Designing a minibinder against ribosomal protein uS9

How can a small helical protein grip a surface that mixes leucines, small polar side chains and positively charged arginines? Nonpolar groups favor burial, while charged and polar groups need partners to replace the water they lose. This is the problem posed by a patch of helices and loops on bacterial small ribosomal subunit protein uS9.

Target sequence: MADTLHAVGRRKEAVCRVYLKPGSGKWEINGRTIGDYFPRPALVSSIQLPFSSTDNLGKWDVQANIDGGGSTGQAGALRLAIARALVKSDETYRRRLRELGLLTRDARAVERKKPGRPKARKRFQFSKR

Starting binder, 63 residues: QSPAELIDELIEKTDKAKSAKEFWDFLRKNIEKFADKSIKTSFFVSILKEVLEGFKEEFKARQ

Predicted structure:
């Protein structure tokens, strides 16, 4: 578990938890290989984009648990989770990944937030005027 | 529109387009966005290659 980087990504109803560690490019997604879990080649290519755009193909072992949504949503969730984990490994990746939109995910549930959000600062109500 | 969002739309369009013409018209309209300086040519070619392979498999399944 040392040197393991963890991140979460979401798209639509899909949620992906990913764990990256330095390795030889092995993939395990819900106990299956990436090609087995995502037989559609376009999805595999999309998922690998954070690695290819940062010159990291084949340098990380990936373990992921994905729940919910359909296969395109799950692929997007995994892609986002990988991008977030890569930024944790090296902050310099953030600019390139952001430029490609790999760190930004628009939830189709619009900007709706939980209504029970407690106030964060009871002492200052106008501290940022 | 970000490059990743355009890619996601391409993938969904491959799945939902009613005809190959509809897909290629969508791609043609959006090809300049892939030429954005932030996206390398090799990535663009890789996506087109994967999409074309998907159409070949779908065409075989329909025969």

All structures and outcomes here are computed, with each substitution's effect inferred from a predicted complex rather than measured. Each variant is made from the running best and compared with it. Residues belong to the binder unless marked as the target's.

Variant 1. What does Asp8His/Thr14Asp/Ser38Leu do to the starting design? Result: It is predicted to bind more weakly, and no reliable bound arrangement emerges. Asp8, in helix 1, originally forms salt bridges with target Arg11 and Arg79, while Thr14 grazes target Arg40 and Ser38 has no lasting contact. Losing the negative charge at position 8 is a plausible cause, but the new contacts cannot be assessed.

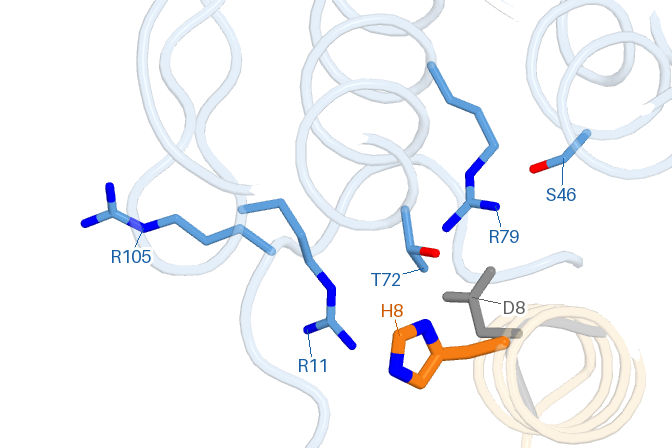
Asp8His near target Arg11, Arg79 and Arg105, with the old side chain gray, the new one orange and target residues blue. Here and below, any dashes link polar atoms that lie close in one sampled model; only those that persist from model to model count as bonds in the text.

Variant 2. How does Glu12Gln/Glu50Tyr fare? Result: Predicted binding is essentially unchanged, and the pair is dropped. Position 12 loses a faint contact with target Thr72. In helix 3, Glu50 only brushes target Ser45, whereas Tyr50 makes a backbone hydrogen bond to it and rests against target Ser52 and Leu57. The added contact brings no evident net gain.

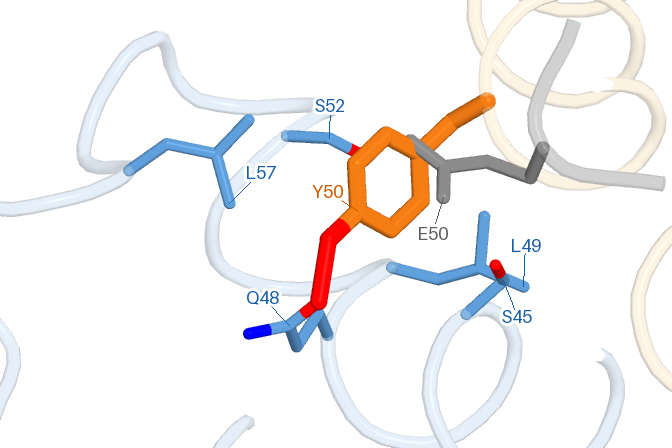
Glu50Tyr near target Ser45, Ser52 and Leu57, with the old binder laid onto the new pose.

Variant 3. What about Ile7Val/Ser38Asp, in helices 1 and 2? Result: The pair is predicted to be harmless but no help, so the starting design stays. Valine, though a carbon shorter than isoleucine, still packs against target Leu49. Position 38 has no stable contact as either residue.

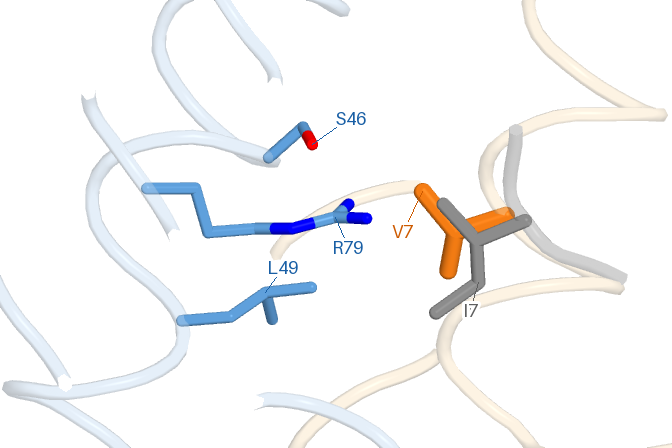
Ile7Val beside target Ser46, Leu49 and Arg79.

Variant 4. What happens with Ile47Met/Ala61Met, both in helix 3? Result: This variant is predicted to bind more tightly and becomes the running best. Neither original residue holds a steady contact. Met47 now lies against target Leu49, Leu100 and Leu102, Met61 meets target Pro41, and Glu58 gains a hydrogen bond to the backbone of target Ala42. Long, flexible methionines probably suit these nonpolar surfaces by reaching farther, though their separate contributions are unknown.

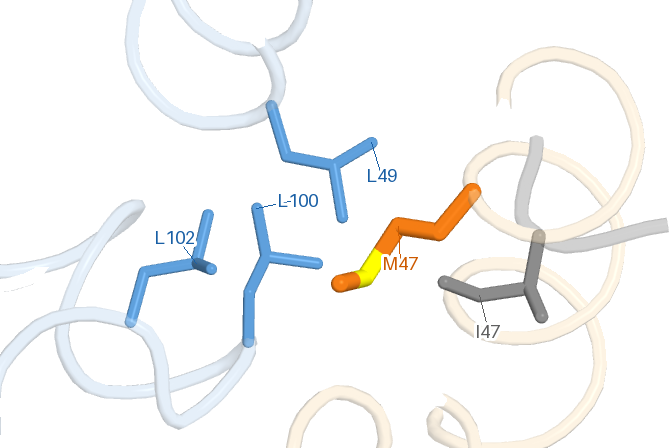
Ile47Met among target Leu49, Leu100 and Leu102, with the old binder laid onto the new pose.

Variant 5. Does Ser42Pro, in the loop before helix 3, matter? Result: Proline is predicted to be helpful and is carried forward. The contacts do not explain why: neither residue steadily touches the target, and Met47 loses its contact with target Leu102. Proline restricts backbone rotation, so it may favor a useful loop shape.

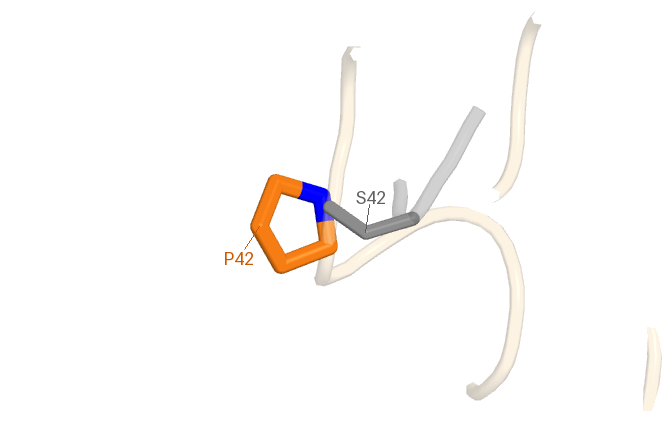
Ser42Pro, with no target residue close enough to be drawn.

Variant 6. What is the effect of Thr41Asp/Phe55Leu? Result: The model predicts weaker binding, and the pair is set aside. Loop position 41 still skims target Leu100, and Leu55 packs against target Ala42 as phenylalanine does. Elsewhere, Asp8 gains a salt bridge with target Arg11, but Ile11 loses its backbone hydrogen bond to target Arg40, and Glu58 lets go of target Pro41 and Ala42. These indirect losses may outweigh the gain.

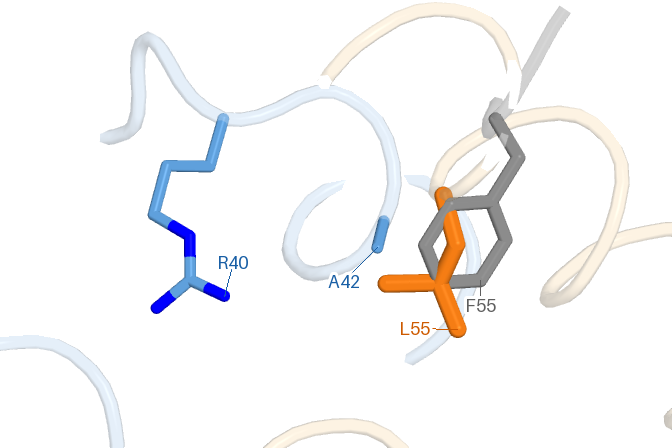
Phe55Leu beside target Arg40 and Ala42.

Variant 7. How does Ser2Asn/Glu50Leu/Phe55Ile compare? Result: It is predicted to bind far more tightly and takes over as the running best. Asn2 settles against target Gly101, which serine only grazes. Leu50 keeps the backbone hydrogen bond that Glu50 by now makes to target Ser45, and trades contact with target Ser52 for target Ser45, Gln48 and Leu49. Ile55 draws back from target Ala42. Met47 regains target Leu102, while Ala4 leaves it and Ile11 loses its hold on target Arg40 and Ala42. The complex may be seated better overall, but no single substitution can be credited.

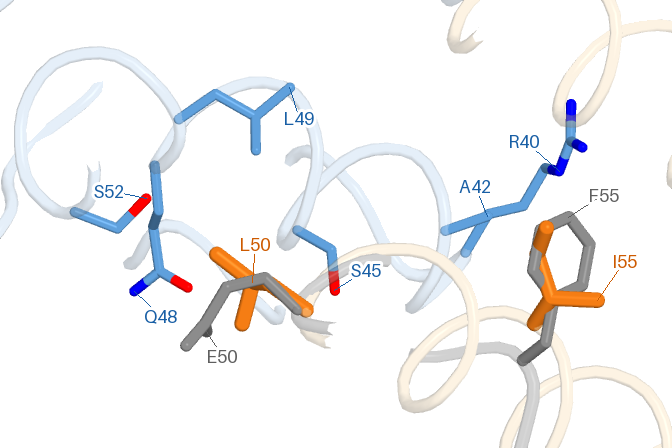
Glu50Leu and Phe55Ile near target Arg40, Ala42, Ser45, Gln48, Leu49 and Ser52.

Variant 8. What does Ile39Arg do in helix 2? Result: It leaves predicted binding about the same and is not kept. Neither side chain engages the target consistently, which probably explains why so large a chemical change is tolerated. Val51 picks up contact with target Ser45, without evident benefit.

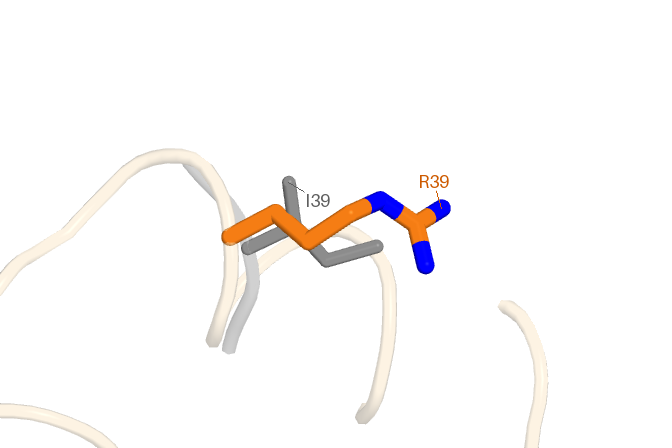
Ile39Arg, with no target residue within drawing range.

Variant 9. What follows from Asp8Met/Gly54Ala? Result: The pair is predicted to be very harmful and is discarded. Met8 touches target Arg11, Thr72 and Arg79 but cannot replace the salt bridge to Arg79. In helix 3, Ala54 presses on target Pro41 and Ala42, which glycine only brushes. Asn2 and Ala4 gain hydrogen bonds, but Leu50 loses its hold on target Ser45 and Met47 leaves target Leu102. The missing charge, a methyl group displacing helix 3, or both could be responsible.

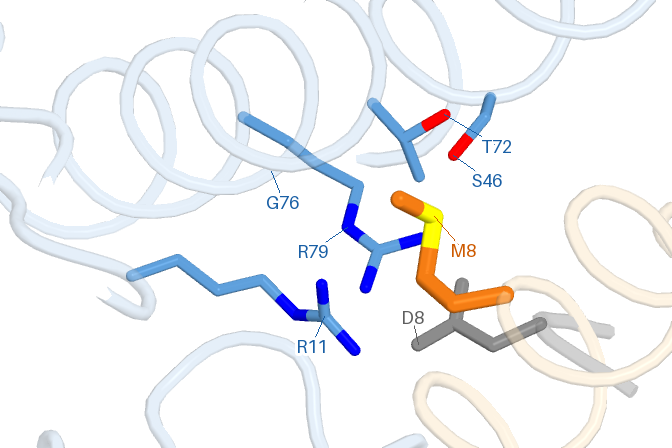
Asp8Met near target Arg11, Thr72 and Arg79.

Variant 10. How does the binder respond to Pro3Lys/Leu50Ile? Result: It is predicted to bind much more weakly, so the running best stands. Lys3, in helix 1, contacts target Leu100 as proline does. Ile50 retains target Ser45 and Leu49 but loses target Gln48. Asn2 leaves target Gly101 and Met47 leaves target Leu102, although Ile11 recovers its hydrogen bond. Positive charge near an arginine-bearing surface, or isoleucine's branching close to the backbone, may fit poorly.

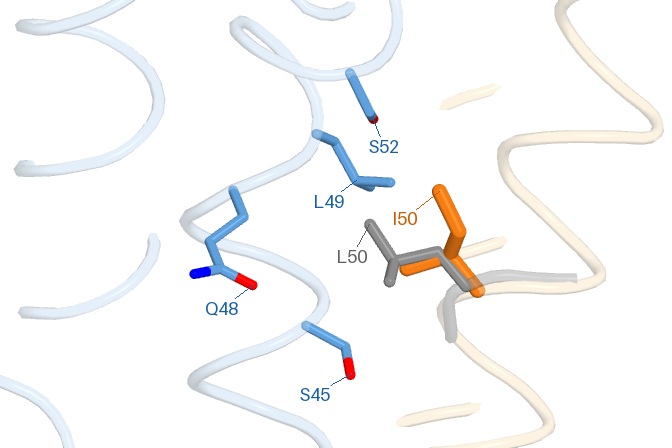
Leu50Ile beside target Ser45, Gln48, Leu49 and Ser52.

Variant 11. What comes of Asp15Ala/Phe43Gly, in helix 1 and the loop? Result: Tighter binding is predicted, making this the new running best. Ala15 gives up a salt bridge with target Arg40, and Gly43 scarcely reaches target Arg96 and Leu100, against which phenylalanine packs. Leu50 also loses packing against target Ser45. However, Ile11 regains its backbone hydrogen bond to target Arg40 and its contact with target Ala42. Removing bulk may let helix 1 sit more favorably.

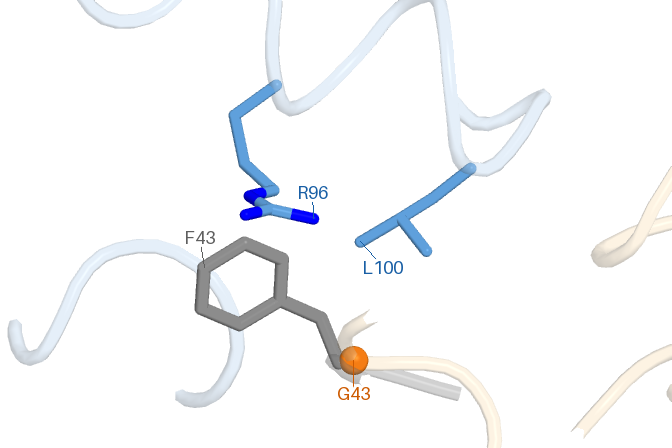
Phe43Gly near target Arg96 and Leu100.

Variant 12. What does Ala4Arg/Val51Leu change? Result: This variant is predicted to bind far more weakly and is dropped. Arg4 loses alanine's backbone-to-backbone hydrogen bond with target Leu100 and brings positive charge close to target Arg11. In helix 3, position 51 shifts from target Leu49 to the polar target Ser46. Repulsion and poorer nonpolar packing are both plausible costs, evidently not offset by new contacts from Ile7 and Thr41.

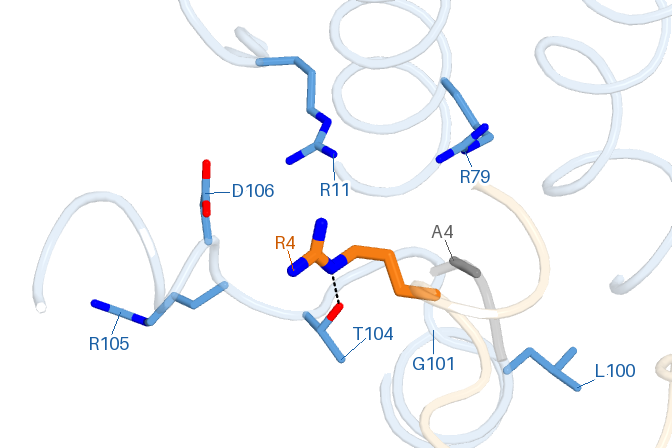
Ala4Arg near target Arg11, Arg79, Leu100, Gly101 and Thr104.

Variant 13. How does Pro42Ile/Gly43Leu work out in the loop? Result: The pair is predicted to be harmful and is not adopted. Ile42 loses the slight contact that proline now has with target Arg96 and Leu100, while Leu43 packs against both. Given the effect of proline alone in variant 5, its removal may be the cost, though leucine's bulk could contribute.

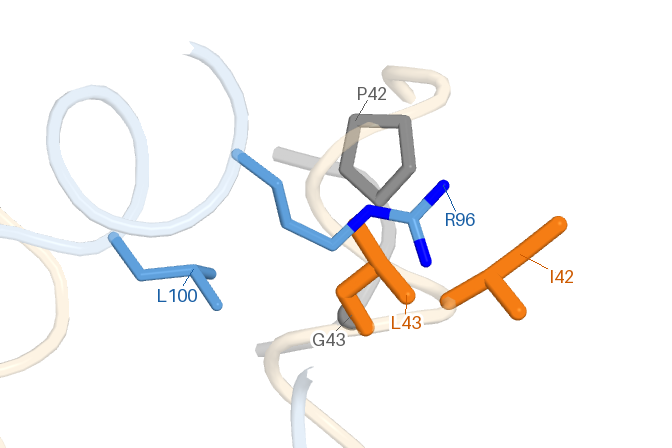
Pro42Ile and Gly43Leu near target Arg96 and Leu100.

Variant 14. What if Leu50Glu restores the original residue? Result: Predicted binding hardly changes, and leucine stays. Glu50 keeps the backbone hydrogen bond to target Ser45 and contact with target Leu49, losing only target Gln48. Leucine is therefore dispensable in this background, a caution against crediting it with the gain in variant 7.

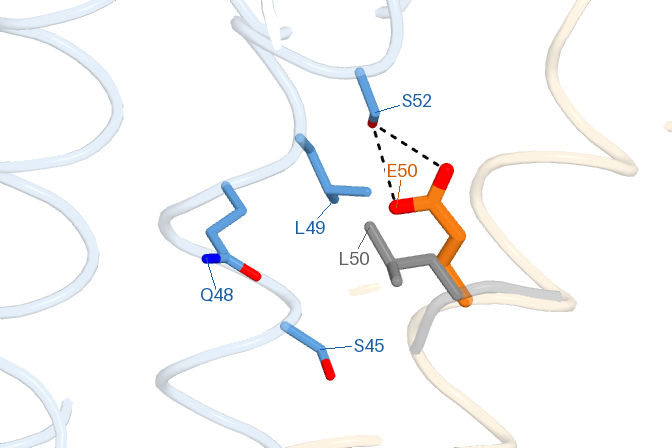
Leu50Glu beside target Ser45, Gln48, Leu49 and Ser52.

Variant 15. What does Gly43Gln do by itself? Result: It is predicted to be neutral, and glycine is retained. Gln43 packs against target Leu100, Ile7 gains target Leu49, and Leu50 and Val51 gain target Ser45. The loop apparently has room for a flexible polar side chain, yet the extra contacts bring no advantage.

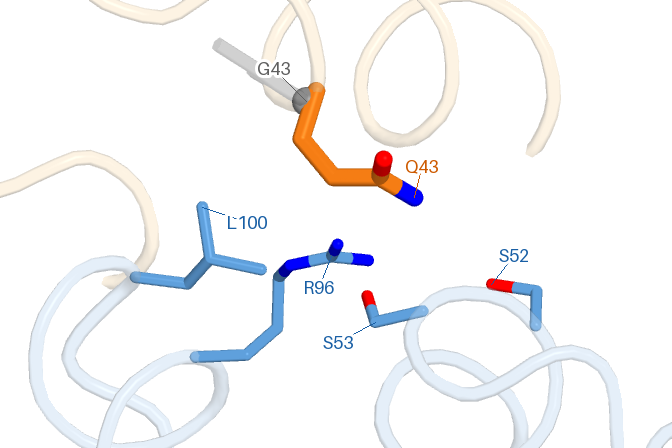
Gly43Gln near target Ser52, Ser53, Arg96 and Leu100.

Variant 16. How does Ala4Leu/Gly43Val/Ile55Met fare? Result: Much weaker binding is predicted, and the variant is discarded. Leu4 touches target Arg79, Gly101 and Leu102 but loses the backbone hydrogen bond to target Leu100. Val43 packs against that leucine, Met55 stays marginal at target Ala42, and Leu50 loses target Leu49. As in variant 12, a larger residue at position 4 may pry the backbones apart, although neither variant isolates it.

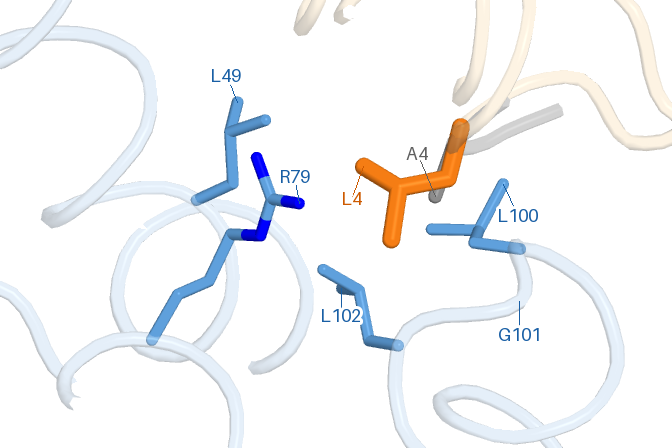
Ala4Leu near target Leu49, Arg79, Leu100, Gly101 and Leu102.

The overall best is variant 11, which carries Ser2Asn/Asp15Ala/Ser42Pro/Phe43Gly/Ile47Met/Glu50Leu/Phe55Ile/Ala61Met. It is predicted to bind far more tightly than the starting design, with a confidently modelled interface.

Final sequence: QNPAELIDELIEKTAKAKSAKEFWDFLRKNIEKFADKSIKTPGFVSMLKLVLEGIKEEFKMRQ

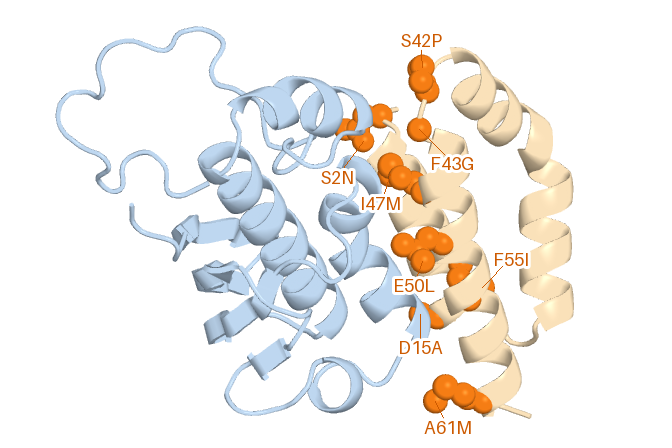
The final complex, with the target pale blue, the binder pale orange and side chains that differ from the start as orange spheres.

What does this target want from a binder? In helix 1, the predictions favor Pro3 against target Leu100, a small Ala4 that permits a backbone hydrogen bond to the same residue, and an acidic Asp8 facing target Arg79. Ile11 adds contact with target Ala42 and a backbone hydrogen bond to target Arg40.

In helix 3, they favor nonpolar side chains with suitable reach: Met47 among target Leu49, Leu100 and Leu102, Val51 against target Leu49, and Met61 against target Pro41. Glu57 and Glu58 also cover that proline, and Glu58 pairs with target Arg40 and bonds to the backbone of target Ala42. Position 50 bonds to target Ser45 as either leucine or glutamate. The preceding loop favors Pro42 and accepts glycine or glutamine at position 43.

The predictions argue against enlarging Ala4, removing the charge of Asp8 or Pro42's ring, and placing positive charge near the target's arginines. Added bulk at positions 51 and 54 is also suspect. These warnings rest mostly on combined substitutions, and extra contacts alone are a poor guide to tighter predicted binding.